The target is a cyclic nucleotide-binding domain-containing protein from Gammaproteobacteria.

Target sequence: MTKLLENLYMFRGLSAADLSRIEAIAELESYSSGDLIFRQNDAADAFFVIQHGTVNIELDEEGDTGGHIAVATLGTGSHFGEMGFIDNQPRSASAIAASYSDILRIGYSAMKEVLESDSELSIHVYQQLARFLCSRLRLTTLDLRYERSQNLGHL

Starting nanobody, numbered sequentially along the chain: QVQLVESGGRLVQTGGSLRLSCAASGDTDSIDISGWFRQAPGKEREFVAAILRMVPMMYYADSVAGRFTISRDNAKNTVALQMNSLKPEDTAIYYCAALAVGKSGGLSHYWGQGTQVTVSS

Computed backbone of the complex, before any changes:
Amino acid sequence: MTKLLENLYMFRGLSAADLSRIEAIAELESYSSGDLIFRQNDAADAFFVIQHGTVNIELDEEGDTGGHIAVATLGTGSHFGEMGFIDNQPRSASAIAASYSDILRIGYSAMKEVLESDSELSIHVYQQLARFLCSRLRLTTLDLRYERSQNLGHL
Amino acid sequence: QVQLVESGGRLVQTGGSLRLSCAASGDTDSIDISGWFRQAPGKEREFVAAILRMVPMMYYADSVAGRFTISRDNAKNTVALQMNSLKPEDTAIYYCAALAVGKSGGLSHYWGQGTQVTVSS
């Protein structure tokens, strides 16, 4: 069993038993640099945790200039693809491996079954996700107040 | 209160590399987002890069994406900017910045003094 999950922001402070239940539903996937993990507007059914590597989050851009805008870069220990777990919407952006990457895939349905069986665990996980989204929102709000660059305006 | 001190700015040639460092002190646990901004002569200050405290999630301006890397060392309370493939248009004063969240939920912005980076032809 890896120690990666216990150090993830989302799962920090969970018991060994809770971590084991989550590890049991996780599937390891390996990606090469440039590999597509999912495309903007795809149906969403899983979220991901970077065990090792780097992932770029990109939006398609209108026009001929190359087609993509880099939104964020995610390193080891980050998670992505969780918005559909929260709001049941399609992928809001594309995710592409920026280096060789080992990534844990956690299916939404399997994770919901784990959380539904344990209300304390469910509260913990959603609280951590809410805190994460607040931090992302603060970056966007800060960017709008100080922003002279167009890059943060895509959030 | 948070104090930020940048270091590492200097003269480099086009195509060169440079690493900037920002040391944070004081109430560093209140920091939510750390980043770098720059201001070139005669231009407004612009965003360069940011990193979240909670997870290694990084944001870059289009003009530096793929060339610059922001990183954080939590043990030393430092944030670094590795700048590769430098161009003359990267010439600017680089400012370390932090967004902190106070106990009442208020947002406070902190800035370093700036460090000069000059990229020559």

All structures and binding outcomes described here are computational predictions, and none comes from an assay.

The first step mutates binder Met58 to His in CDR2, and predicted binding is much weaker. Methionine lies against target Thr73, and their backbones share a hydrogen bond. The variant has no reliable placement on the target. Histidine could form the same backbone bond, so the flexible, nonpolar side chain is probably what is missed.

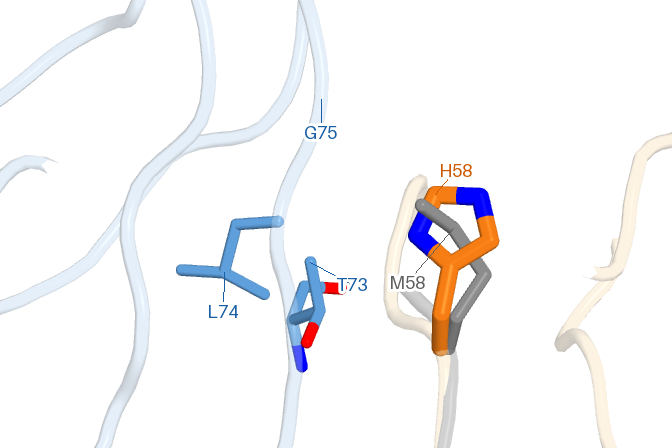
Met58 to His, overlaid on the earlier pose, with the old side chain in gray, the new one in orange, and target Thr73, Leu74 and Gly75 in blue. Each close-up shows one of several predicted models, with close polar atoms joined by dashes; a bond that most other predictions lack is treated as absent in the text.

Changing binder His109 to Asn in CDR3 is predicted to be neutral. Histidine rests on target Leu142, whereas the smaller asparagine only grazes it, suggesting that this contact contributes little. The starting design remains the baseline.

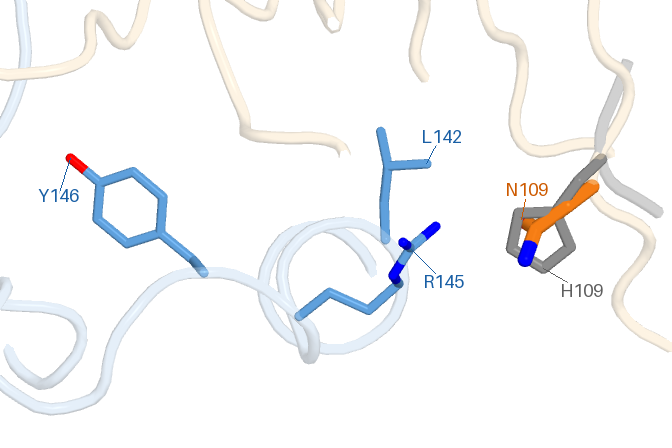
His109 to Asn, beside target Leu142, Arg145 and Tyr146.

The next step combines Asp32 to Gly, Tyr59 to Ala and Leu107 to His, giving a far poorer predicted binder. In the baseline, Asp32 in CDR1 hydrogen-bonds to target Ser135 and forms a salt bridge with Arg138. Binder Tyr59 touches target Ala72, Leu139 and Leu155, while binder Leu107 hardly reaches Arg138. The variant's binding mode is uncertain. Removing both a charge pair and an aromatic surface is a plausible cause, though the mutations cannot be judged separately.

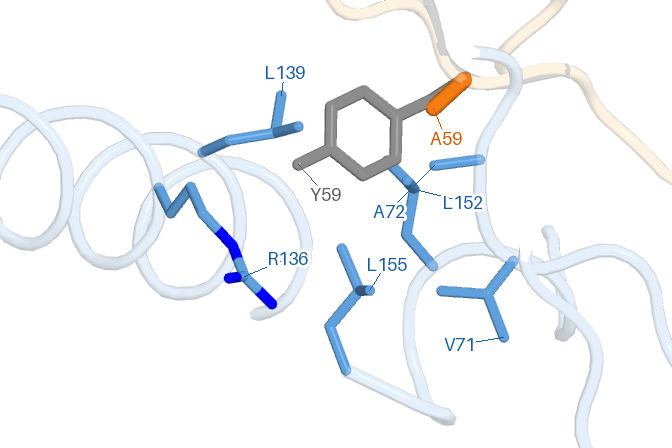
Tyr59 to Ala, overlaid on the earlier pose, near target Ala72, Leu139 and Leu155.

With binder Leu107 to Glu, predicted binding is essentially unchanged. Glutamate turns a marginal contact with target Arg138 into a salt bridge, and binder framework residues Phe37 and Arg45 pick up target Tyr146. The cost of stripping water from the charges may offset these gains. The mutation is not kept.

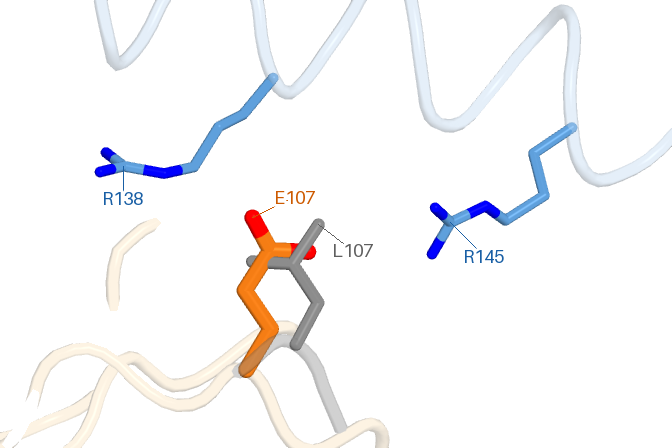
Leu107 to Glu, with target Arg138 and Arg145.

Pairing Met57 to Ile with Tyr59 to Leu in CDR2 is predicted to be deleterious. Isoleucine keeps methionine's contacts with target Leu74, Phe132 and Arg136, but neither new side chain reaches Ala72, and the leucine retains only Leu139. The nanobody also shifts on the target. These replacements may be too short to span the gap between the target's helix and its neighboring strand.

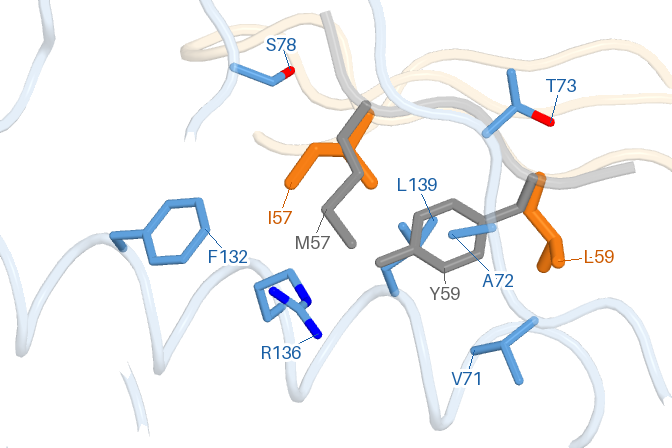
Met57 to Ile and Tyr59 to Leu, among target Ala72, Phe132, Arg136 and Leu139.

A nanobody carrying Ile33 to Pro, Arg53 to Gly and Met54 to Ile is far inferior by the score. Before the change, Ile33 sits against target Arg138 and Leu139, binder Met54 meets target Tyr9, Arg131, Phe132 and Ser135, and binder Arg53 has no consistent partner. Afterward, no dependable complex emerges. Proline restricts a backbone and glycine loosens it, so distorted CDR1 and CDR2 loops are one possible explanation.

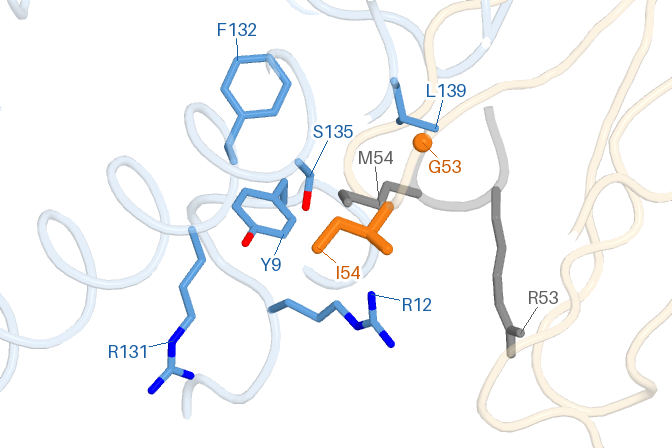
Met54 to Ile and Arg53 to Gly, near target Tyr9, Arg131, Phe132 and Ser135.

Mutating binder Asp32 to Ser, Ile33 to Tyr and Leu107 to Tyr makes predicted binding weaker. Serine preserves the hydrogen bond to target Ser135 but cannot form the salt bridge with Arg138. Binder Tyr33 holds on to target Leu139 while losing Arg138, which binder Tyr107 only brushes. A looser hold on this arginine may account for the decline.

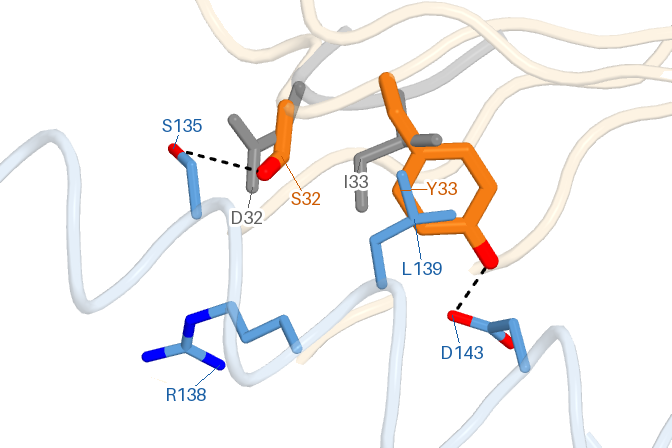
Ile33 to Tyr and Asp32 to Ser, facing target Ser135, Arg138 and Leu139.

Binder Met57 to Tyr is predicted to be beneficial. The ring keeps methionine's contacts with target Ala72, Leu74, Phe132 and Arg136 and adds Leu139. It seems to fill the space between strand and helix more fully, even though binder Tyr59 gives up target Ala72 and Leu139, and binder Leu99 loses target Leu142. This variant becomes the baseline.

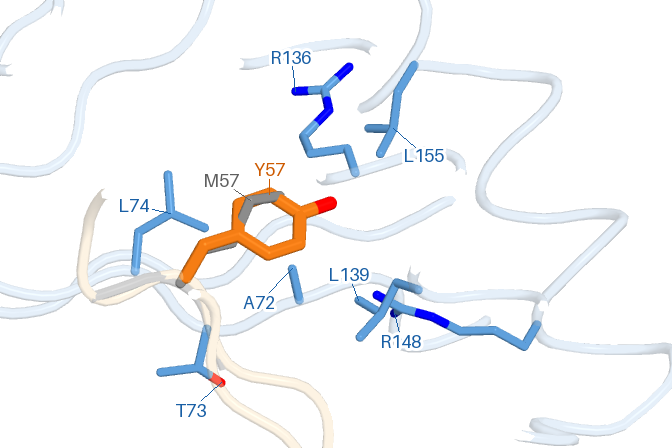
Met57 to Tyr, among target Ala72, Leu74, Arg136 and Leu139.

Changing Val101 to Arg in CDR3 yields a poorer predicted binder. Valine leans on target Arg138, whereas the new arginine finds no lasting contact, perhaps because the positive charges repel. Binder Pro56 also loses its backbone hydrogen bond to target Ser78, and a new bond from binder Tyr59 to target Asp143 apparently does not compensate.

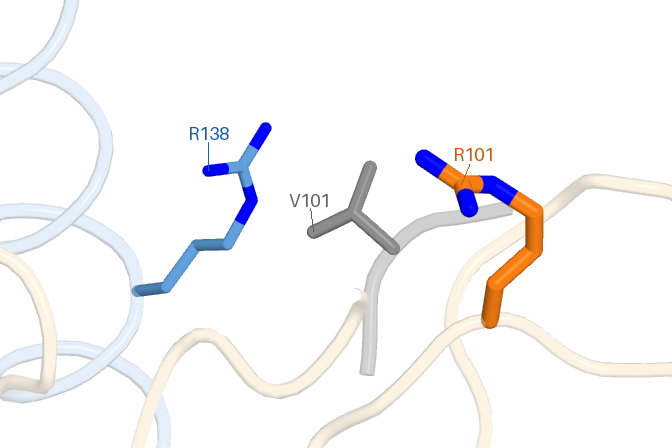
Val101 to Arg, beside target Arg138.

The step that joins binder Ile33 to Val with Gly106 to Asn is inferior by the score. In this baseline, Ile33 reaches target Arg138, Leu139 and Leu142, but the shorter valine reaches only Leu139. Neither glycine nor asparagine at binder position 106 engages the target consistently here, so the trimmed isoleucine is the likelier cause.

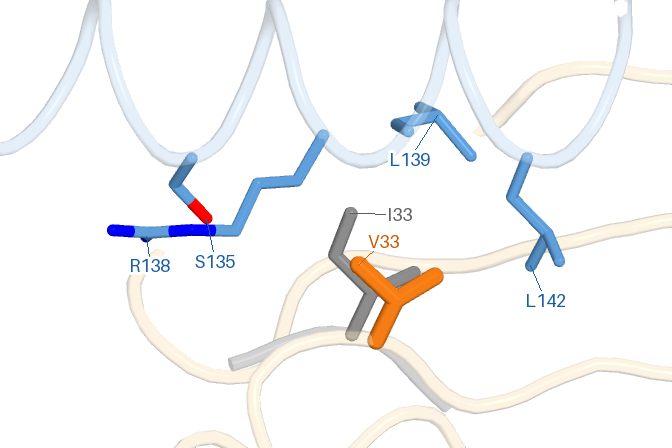
Ile33 to Val, against target Arg138, Leu139 and Leu142.

Predicted binding is stronger when the binder takes Met54 to Ile, Tyr59 to Gln and Ser108 to Tyr together. Ile54 keeps target Tyr9 and Phe132 and releases Arg131. Where binder Tyr59 simply touches target Val71, glutamine hydrogen-bonds to that residue's backbone and to Asp143, and lies against Leu139. In CDR3, Tyr108 covers target Leu142 and Tyr146, where serine has no regular contact.

Binder Leu99 and Val101 also leave target Arg138, while Leu99 regains target Leu142 and binder Leu107 meets target Arg145. No single mutation can take the credit, and all three enter the baseline.

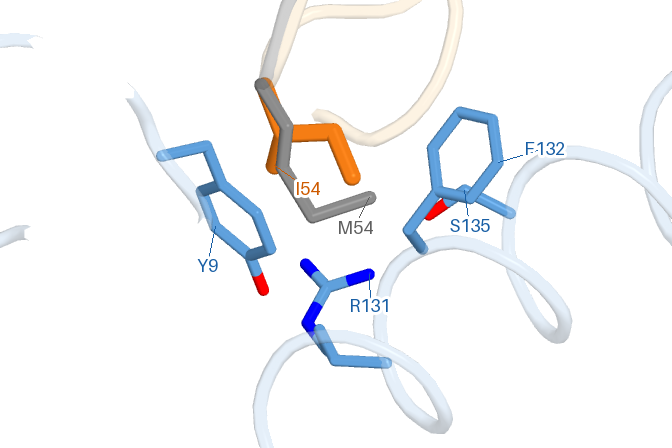
Met54 to Ile, with target Tyr9, Arg131, Phe132 and Ser135.

Combining Gly106 to Asn with Leu107 to Gln gives a better predicted binder. Asn106 keeps glycine's backbone hydrogen bond to target Arg145, adds one to the backbone of Arg138, and settles against Arg138, Thr141 and Leu142. Binder Gln107 touches target Arg145 as leucine does, and binder Tyr108 and Trp111 gain interactions with target Tyr146.

The same asparagine finds no partner in the earlier step with Val33, so its value may depend on surrounding residues bringing CDR3 close to the helix. Both mutations are carried forward.

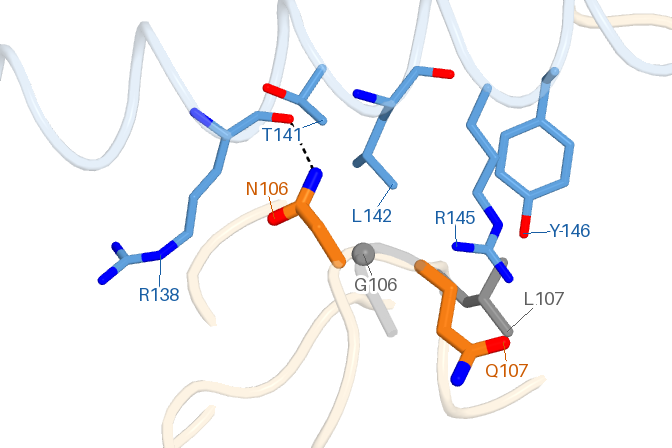
Gly106 to Asn and Leu107 to Gln, along target Arg138, Thr141, Leu142 and Arg145.

Together, binder Ile54 to Phe and Tyr57 to Phe are predicted to be deleterious. Phe54 still meets target Tyr9, but both mutated positions lose target Phe132. Without the tyrosine hydroxyl, position 57 also loses the hydrogen bond it makes to target Arg136 in this baseline. Either loss could matter, and this step does not separate them.

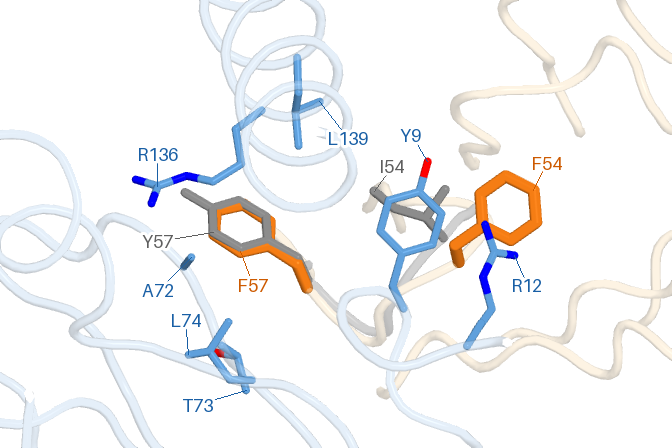
Tyr57 to Phe and Ile54 to Phe, near target Tyr9, Leu74, Arg136 and Leu139.

After binder Leu52 to Ser in CDR2, predicted binding is much weaker. Leucine nestles against Phe132, Ser135 and Leu139 on the target helix, and the serine variant cannot be positioned with any certainty. This single mutation suggests that Leu52 is a hydrophobic anchor that a small polar side chain cannot replace.

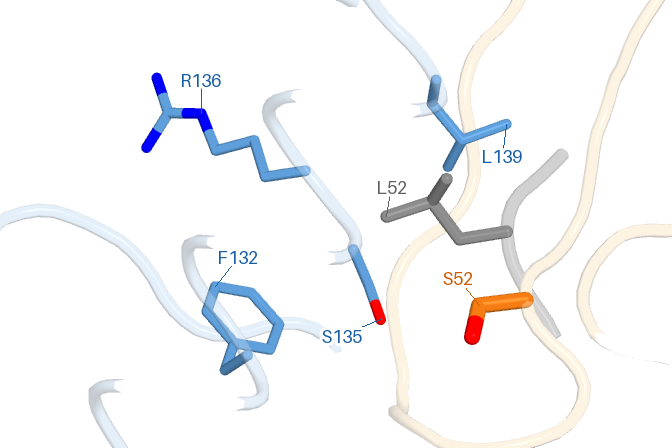
Leu52 to Ser, facing target Phe132, Ser135 and Leu139.

The variant with binder Ala50 to Asp and Tyr57 to Gly is far inferior by the score. Glycine removes the ring that spans target Ala72, Leu74, Phe132, Arg136 and Leu139. Aspartate introduces a charge near nonpolar Leu139, which alanine just skims. Both could be costly, but there is no trustworthy model of the complex to distinguish their effects.

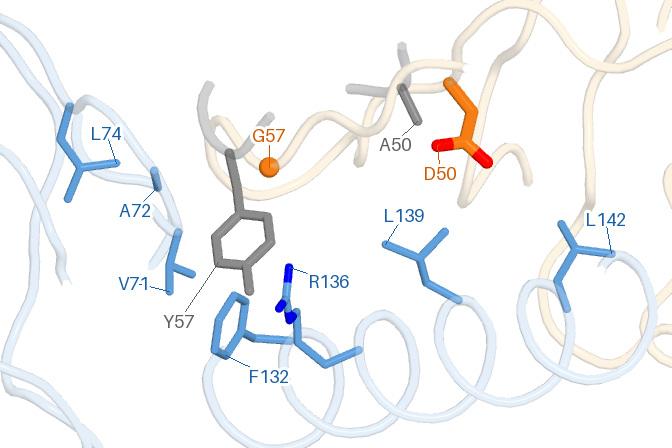
Tyr57 to Gly and Ala50 to Asp, with target Ala72, Leu74, Phe132, Arg136 and Leu139.

On its own, Ile33 to Tyr makes a poorer predicted binder. Tyrosine touches target Arg138, Leu139 and Leu142 just as isoleucine does, so its own contacts do not explain the result. Its bulk may disturb its neighbors: despite some gains elsewhere, binder Asn106 loses its hold on target Arg138, and binder Leu99 trades target Leu142 for Arg138.

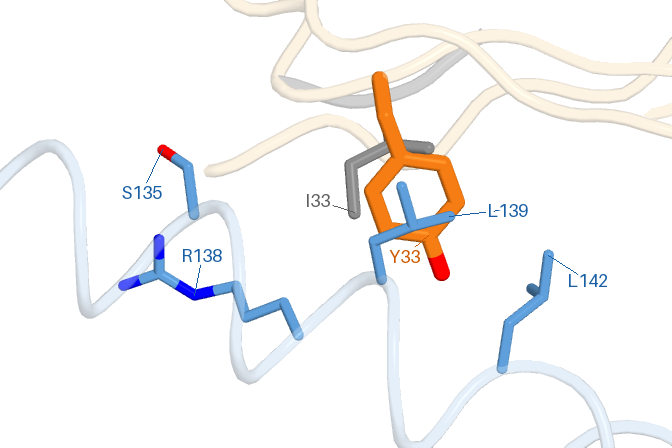
Ile33 to Tyr, against target Arg138, Leu139 and Leu142.

Mutating binder Ile33 to Thr, Tyr57 to Arg and Leu99 to Tyr is predicted to be strongly deleterious. Threonine retains only target Leu139. Binder Arg57 loses target Phe132 and brings a positive charge close to Arg136, where repulsion is likely. Binder Tyr99 gains a hydrogen bond to target Arg138, but the nanobody moves and its Asp32 loses the salt bridge to that arginine. The baseline stands.

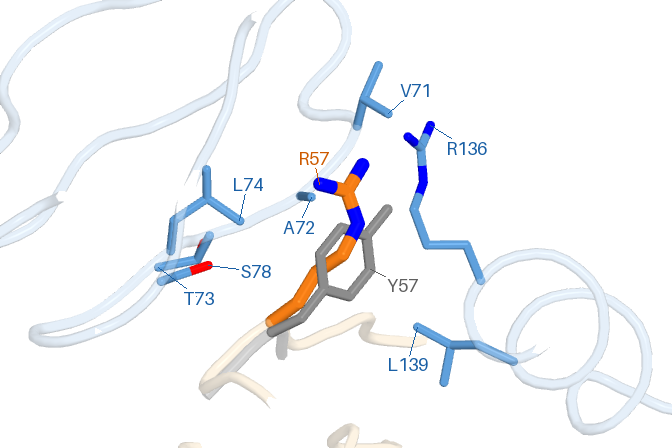
Tyr57 to Arg, among target Ala72, Leu74, Arg136 and Leu139.

The best design overall carries Met54 to Ile, Met57 to Tyr, Tyr59 to Gln, Gly106 to Asn, Leu107 to Gln and Ser108 to Tyr. Its predicted binding is much stronger than that of the starting nanobody, and its interface is modelled with confidence.

Final sequence: QVQLVESGGRLVQTGGSLRLSCAASGDTDSIDISGWFRQAPGKEREFVAAILRIVPYMQYADSVAGRFTISRDNAKNTVALQMNSLKPEDTAIYYCAALAVGKSGNQYHYWGQGTQVTVSS

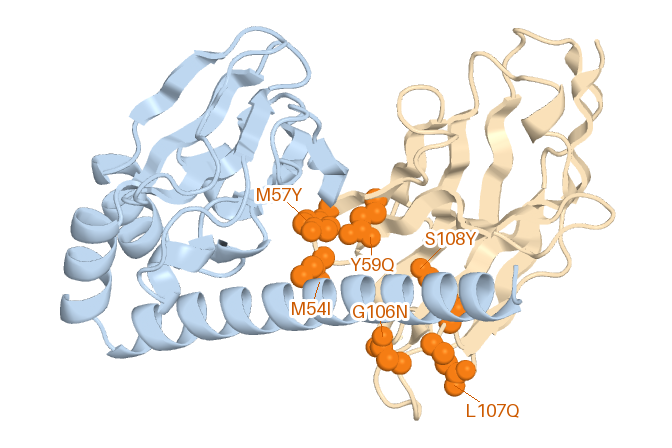
The whole final complex, with the target in pale blue, the binder in pale orange and the side chains that differ from the start as orange spheres.

The predictions favor a binder that follows the target helix from Phe132 to Tyr146 while holding the adjacent strand from Val71 to Leu74. In CDR2, single mutations give the clearest support to a hydrophobic Leu52 on the helix, Met58 along the strand, and Tyr57 between them, its hydroxyl available to target Arg136. An aliphatic side chain at binder position 54 and a hydrogen-bonding glutamine at 59 are favored as part of a combination.

In CDR1, the preferred designs keep an acidic Asp32 opposite target Arg138 and a medium-sized, nonpolar Ile33. In CDR3, they place a polar Asn106 against the helix backbone, Gln107 beside target Arg145, and an aromatic Tyr108 over target Leu142 and Tyr146, although these gains also come from grouped mutations.

The predictions disfavor serine at binder position 52, histidine at 58, arginine near target Arg136 or Arg138, and variants that shrink or enlarge binder Ile33 or remove the ring of Tyr57. An added salt bridge or hydrogen bond does not by itself ensure stronger predicted binding. New contacts appear most useful when the nonpolar anchors and the binder's Asp32 charge pair stay in place.